# Tuning a nanobody against a bacterial MoaD/ThiS family protein

The target, a bacterial MoaD/ThiS family protein: METIMTRILYFGRVGERLGPDGRLELPVGGLAVREIRRRLAARDEVAADALLRPDVRASVDLVVVGEDALARPDQEIAFFSLFSGG

The starting nanobody, numbered sequentially along its chain: EVQLVESGGGLVQTGGSLRLSCTASGSISSLISMGWYRQVPGTQYELVAGITSTGSIKYEDSVKGRFTISRDNAKNTLYLQMNSLKPEDTGMYYCAGLSLRTGSQSWGQGTQVTVSS

Co-folded model of the target and the binder:
Amino acid sequence: METIMTRILYFGRVGERLGPDGRLELPVGGLAVREIRRRLAARDEVAADALLRPDVRASVDLVVVGEDALARPDQEIAFFSLFSGG
Amino acid sequence: EVQLVESGGGLVQTGGSLRLSCTASGSISSLISMGWYRQVPGTQYELVAGITSTGSIKYEDSVKGRFTISRDNAKNTLYLQMNSLKPEDTGMYYCAGLSLRTGSQSWGQGTQVTVSS
């Protein structure tokens, strides 16, 4: 299976905690958002805490998507929290 | 890119009301979320109330039942109706919104709310 090193963007509070992006090898055919989140979160405790919160959403090509959405390496993929404080 | 300007702050007595407005230079429909934040001197910012582009709303526990957030997309304006004000509501109130296009949060310069006893 061919994979491509893919830049995954982090906006808002997620970006404040993890920096502007993470990198993950994605299959050319893509992965579901829930699996992308899981793999990024598995990197360490800081990543898990930042990405697994219920208010963290995902977008693919500027459209907010659910956990079952397919995201491919040639698309813009981002994770973000809706609000900063709380 | 989107500039936000708050208004409606002022001095009010305990039990009084104020309505804050936040007017955007561009369309607020481009913002996935907007919120009101407050800071008293020497403290960190806290979310007071937030609203998403789909209409979901979140309030800080201490303001539930007293404050109401709303949005008018046609007027590019976010509102905060503040009722039953208490001295602990005193602070600088900021409007902020998140854009997916830029990946950044835009902040206004703030409006002061002072509640006297």

All structures and binding effects here were computed rather than measured.

## 1. Position 105

The first variant changed Q to F at position 105, in the binder's CDR3, where glutamine hydrogen-bonded to the target's S84. It was predicted to bind far more weakly than the starting design, which remained the reference. No reliable pose emerged. Phenylalanine cannot make that hydrogen bond, and in this background its ring apparently did not compensate.

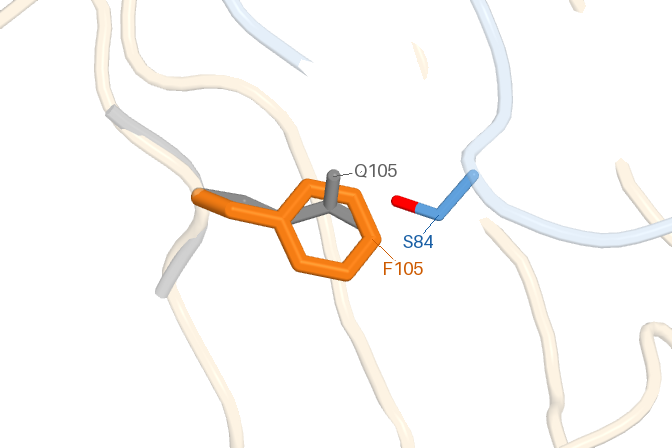
Q to F at position 105, overlaid on the reference pose near target S84, with the old side chain gray, the new one orange and target residues blue. Only one of the repeated predictions is pictured each time, with dashes for its possible hydrogen bonds; only those that persist from model to model count as bonds in the text.

## 2. Positions 33 and 51

This variant paired S to R at position 33 (CDR1) with I to L at position 51 (CDR2). Serine hydrogen-bonded to the backbone of target L82 and lay against L82 and F83, while isoleucine only grazed F83. The modelled grip was much looser, and both mutations were dropped. The binder could not be placed with confidence. A long, charged arginine may not fit the serine's niche, but neither mutation was tested alone.

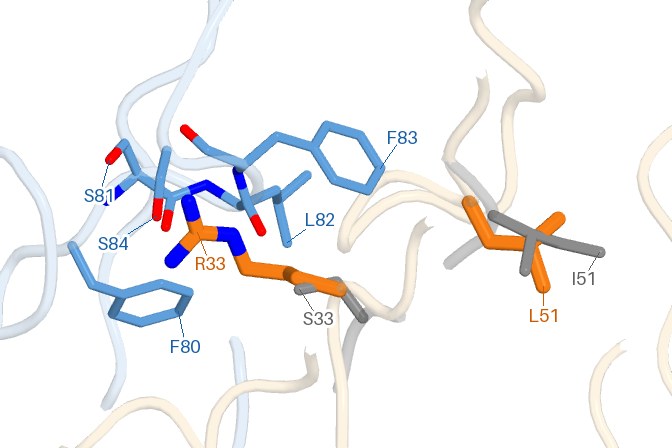
S to R at position 33 and I to L at position 51, overlaid on the reference pose beside target F80 through S84.

## 3. Position 52

Next came T to N at position 52, a CDR2 residue resting against target L82 and F83. The binder was expected to hold on more loosely than the reference, so threonine stayed. The variant's pose was uncertain. Trading threonine's methyl group for a polar amide probably made a poorer match for those greasy neighbors.

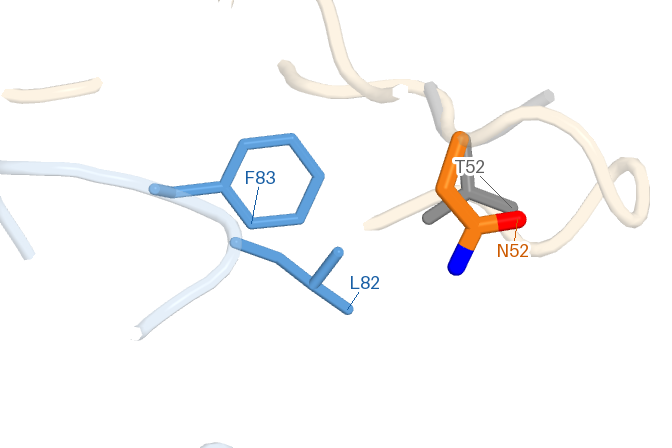
T to N at position 52, overlaid on the reference pose near target L82 and F83.

## 4. Position 98

In CDR3, L to F at position 98 replaced a leucine that only brushed target F80, S81 and L82. Predicted binding was stronger, and this variant became the reference. The new ring packed against target F11 and F80, and the binder's I32 also gained contact with F80. A larger, flat side chain seems to reach aromatic surface that leucine left underused.

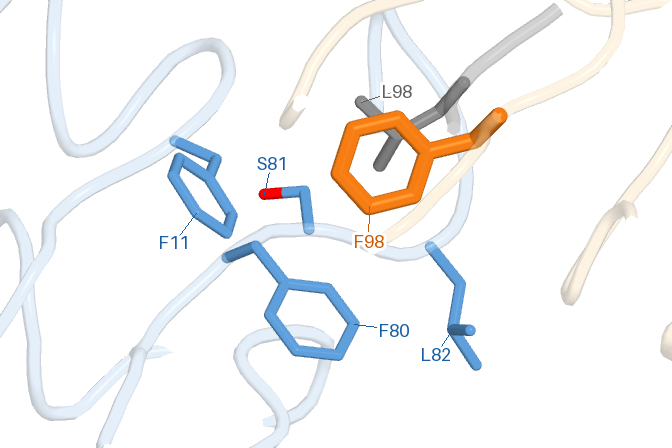
L to F at position 98, with target F11, F80, S81 and L82.

## 5. Position 32

The mutation I to L at position 32 altered a CDR1 residue nestled against target V64 and F80. This form gripped much less tightly in the prediction and was set aside. It had no dependable pose. The two side chains are equally large and similarly hydrophobic, so isoleucine's branching close to the backbone may be what matters.

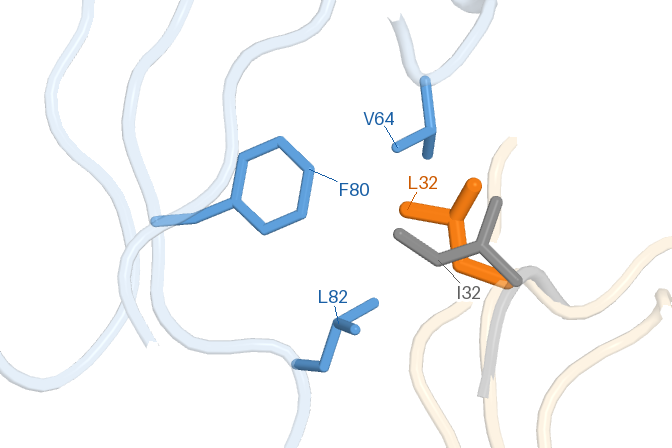
I to L at position 32, overlaid on the reference pose near target V64, F80 and L82.

## 6. Position 98

With F to S at position 98, the binder exchanged the ring lying against target F11 and F80 for a small hydroxyl side chain. Its computed hold was far looser, and the reference kept phenylalanine. The binding arrangement became unclear. Serine presumably left a gap against the aromatic patch, consistent with the earlier gain from enlarging leucine.

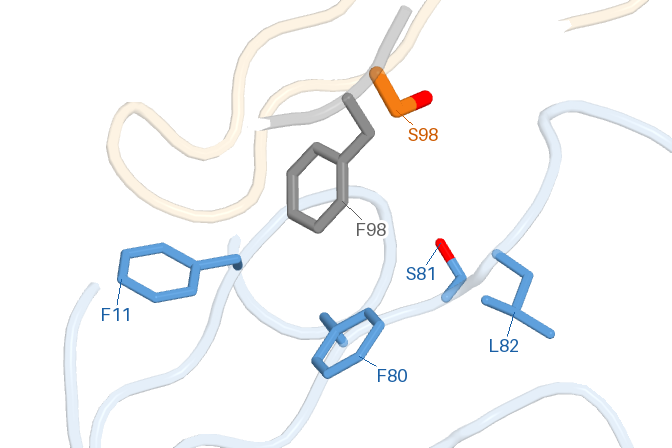
F to S at position 98, with target F11, F80, S81 and L82.

## 7. Position 105

The mutation Q to F at position 105 returned, now on a binder carrying F98. Glutamine was still hydrogen-bonded to target S84. The variant was predicted to bind more strongly and became the reference.

The ring packed against target L82, F83 and S84, and the binder's framework W107 picked up contact with S84. The only sequence difference from the first variant was F98, which may steady CDR3 enough for the added packing to outweigh the lost hydrogen bond. The same mutation can have opposite effects in different backgrounds.

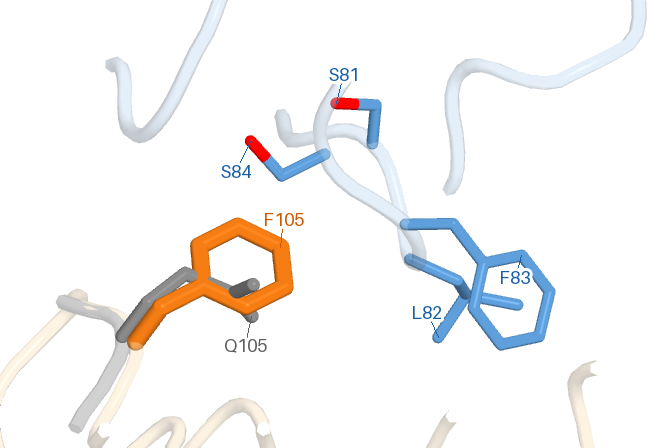
Q to F at position 105, with target S81, L82, F83 and S84.

## 8. Position 51

Here I to N at position 51 changed the CDR2 isoleucine that skimmed target F83. The modelled grip was far weaker, and the mutation was discarded. No convincing pose was found, and such a faint contact hardly explains the loss. This residue usually points into a nanobody's core, so a polar replacement may have unsettled the loop.

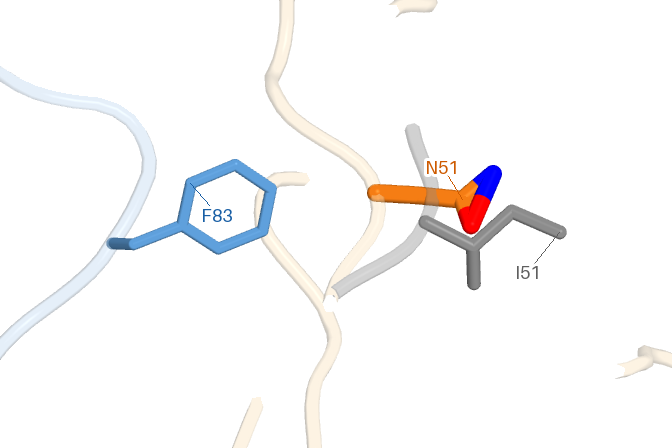
I to N at position 51, overlaid on the reference pose near target F83.

## 9. Positions 31 and 57

This variant combined L to F at position 31 (CDR1) with I to T at position 57 (CDR2). Neither original residue touched the target consistently. The binder was expected to hold on more tightly, and both mutations entered the reference. The new residues made no lasting target contact either, so contacts do not explain the gain, and neither mutation can be credited separately.

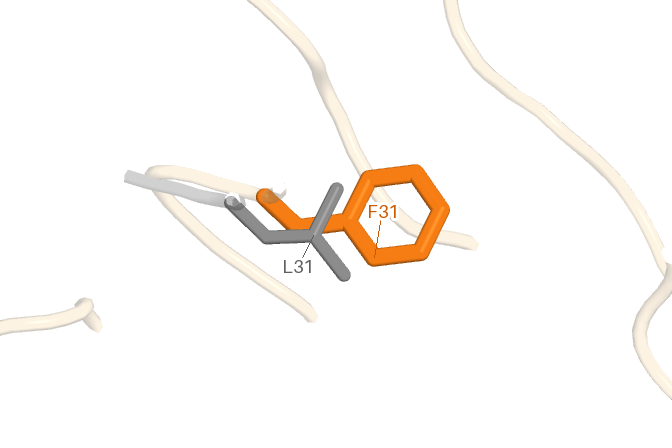
L to F at position 31, with no target residue close enough to draw.

## 10. Position 100

The mutation L to S at position 100 shortened a CDR3 side chain that sat against target F11, S59, L62 and F80. Predicted binding fell far below the reference's, so leucine stayed. The variant lacked a trustworthy pose. Leucine probably plugs this largely hydrophobic patch, which serine is too small and polar to fill.

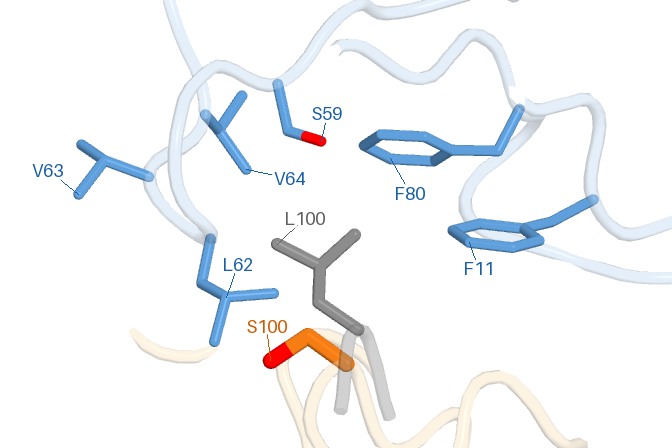
L to S at position 100, overlaid on the reference pose among target F11, S59, L62, V63, V64 and F80.

## 11. Position 103

Further along CDR3, G to P at position 103 replaced a glycine in glancing contact with target F11 and G12. This form gripped much less tightly in the model and was not kept. Proline did pack against F11, but the loop may need a backbone shape or close approach that glycine allows.

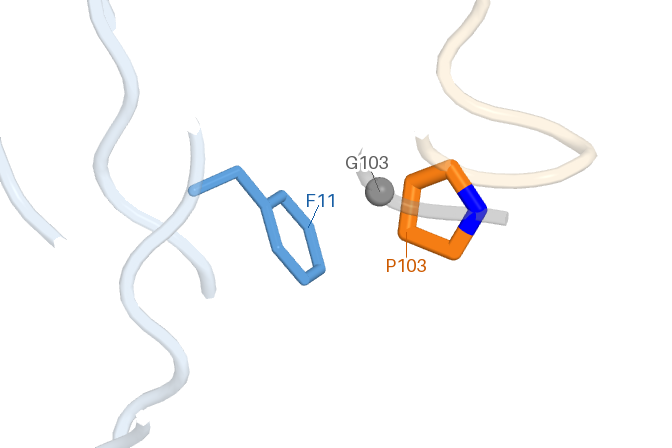
G to P at position 103, beside target F11.

## 12. Position 103

With G to E at position 103, the same glycine at the edge of target F11 and G12 became acidic. The computed hold was far looser, leaving the reference unchanged. Glutamate packed against F11 but came near the target's E76, another negative charge. The binder's L100 also lost F11 and gained V63. Repulsion may have added to the cost of a disturbed loop.

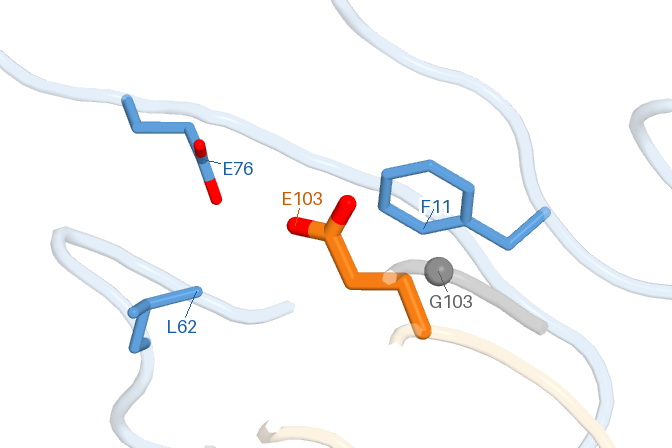
G to E at position 103, with target F11, L62 and E76.

## 13. Position 103

The mutation G to S at position 103 put a small, neutral side chain where glycine brushed target F11 and G12. The variant was predicted to bind far more weakly, and glycine stayed. Serine also packed against F11. Since it has neither proline's rigidity nor glutamate's charge, losing glycine itself looked like the shared problem.

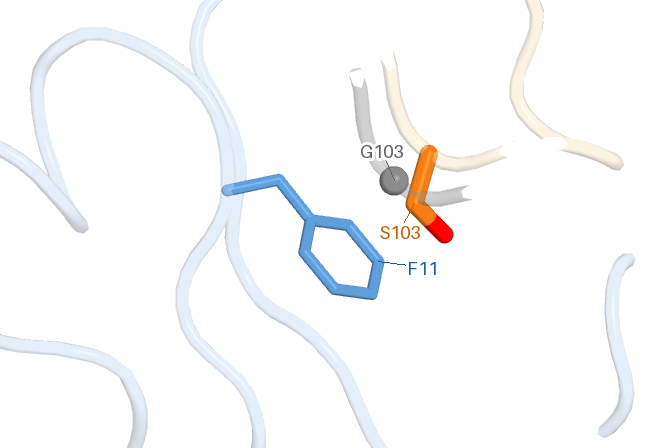
G to S at position 103, beside target F11.

## 14. Positions 34 and 98

This variant joined M to I at position 34 (CDR1) with F to Y at position 98. Methionine made only marginal contact with target F83, while phenylalanine lay against F11 and F80. The modelled grip was much looser, and neither mutation was retained. The pose was unresolved. Tyrosine's hydroxyl might suit the hydrophobic patch poorly, or isoleucine might disturb the binder's core, but the pairing hides which mattered.

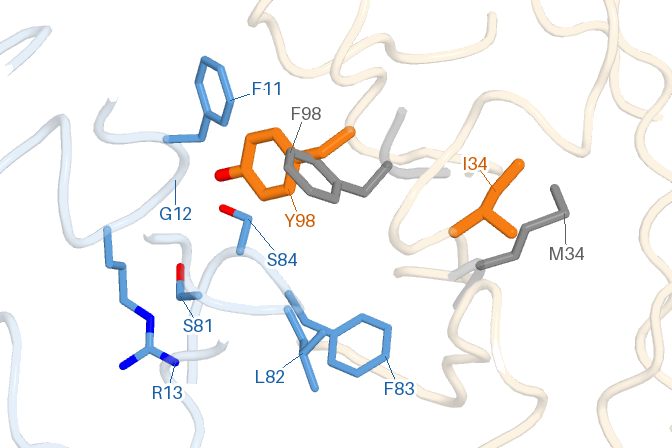
M to I at position 34 and F to Y at position 98, with target F11 through R13 and S81 through S84.

## 15. Position 103

Next, G to D at position 103 placed a short acidic side chain at the light contact with target F11 and G12. The binder was expected to hold on far more loosely, so the reference stood. No clear pose emerged. Rigid, neutral and acidic replacements had all fared poorly, suggesting a need for glycine's flexibility or tiny size.

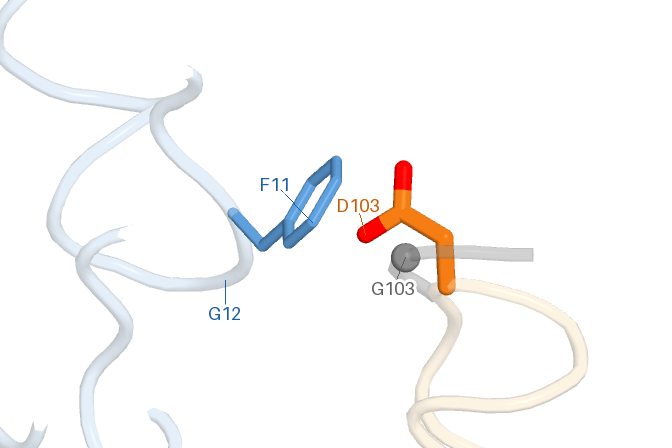
G to D at position 103, with target F11 and G12.

## 16. Positions 51 and 98

Here I to T at position 51 accompanied F to I at position 98. The original isoleucine grazed target F83, and the phenylalanine pressed against F11 and F80. Predicted binding was far weaker, and both mutations were dropped. The binder's placement was uncertain. Either a more polar residue at 51 or the missing ring at 98 could be responsible, as both echo earlier losses.

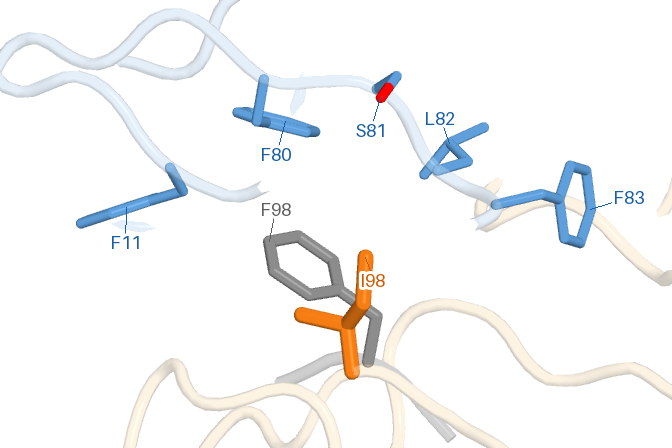
F to I at position 98, overlaid on the reference pose near target F11 and F80 through F83.

## The best design and what the target wants

The best design was variant 9, carrying F31, T57, F98 and F105. It was predicted to bind far more strongly than the starting nanobody, with moderate confidence in its modelled interface.

Its sequence: EVQLVESGGGLVQTGGSLRLSCTASGSISSFISMGWYRQVPGTQYELVAGITSTGSTKYEDSVKGRFTISRDNAKNTLYLQMNSLKPEDTGMYYCAGFSLRTGSFSWGQGTQVTVSS

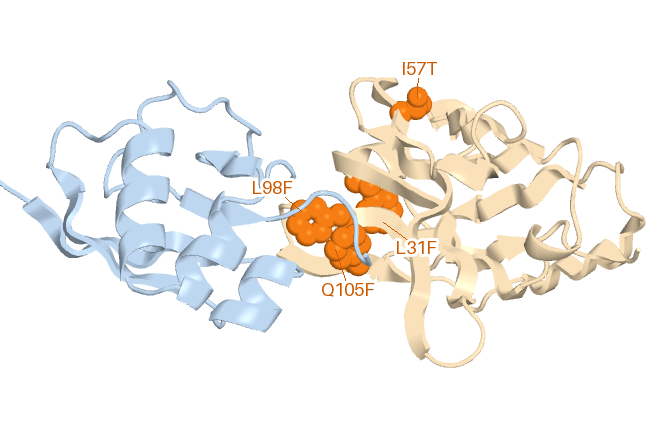
The final complex, with the target pale blue, the binder pale orange and side chains that differ from the start shown as orange spheres.

The predictions favor well-fitted hydrophobic side chains over the target's F11 and F80 patch: phenylalanine at binder position 98, leucine at 100, which also reaches target S59 and L62, and isoleucine at 32, against target F80 and L82.

Along the target's L82 to S84 stretch, they favor phenylalanine at binder position 105, provided F98 is present. The binder's S33 and Y37 hydrogen-bonded to the backbone of target L82 and S84, respectively, while its L47 and K58 lay against F83 and its W107 against S84. None of those supporting residues was mutated alone, so their individual importance is untested.

The predictions also favor keeping the binder's G103, I51 and T52, along with the F31 and T57 pair. They argue against serine at 98 or 100, asparagine at 51 or 52, leucine at 32, and giving position 103 a side chain, even one that adds contact with the target.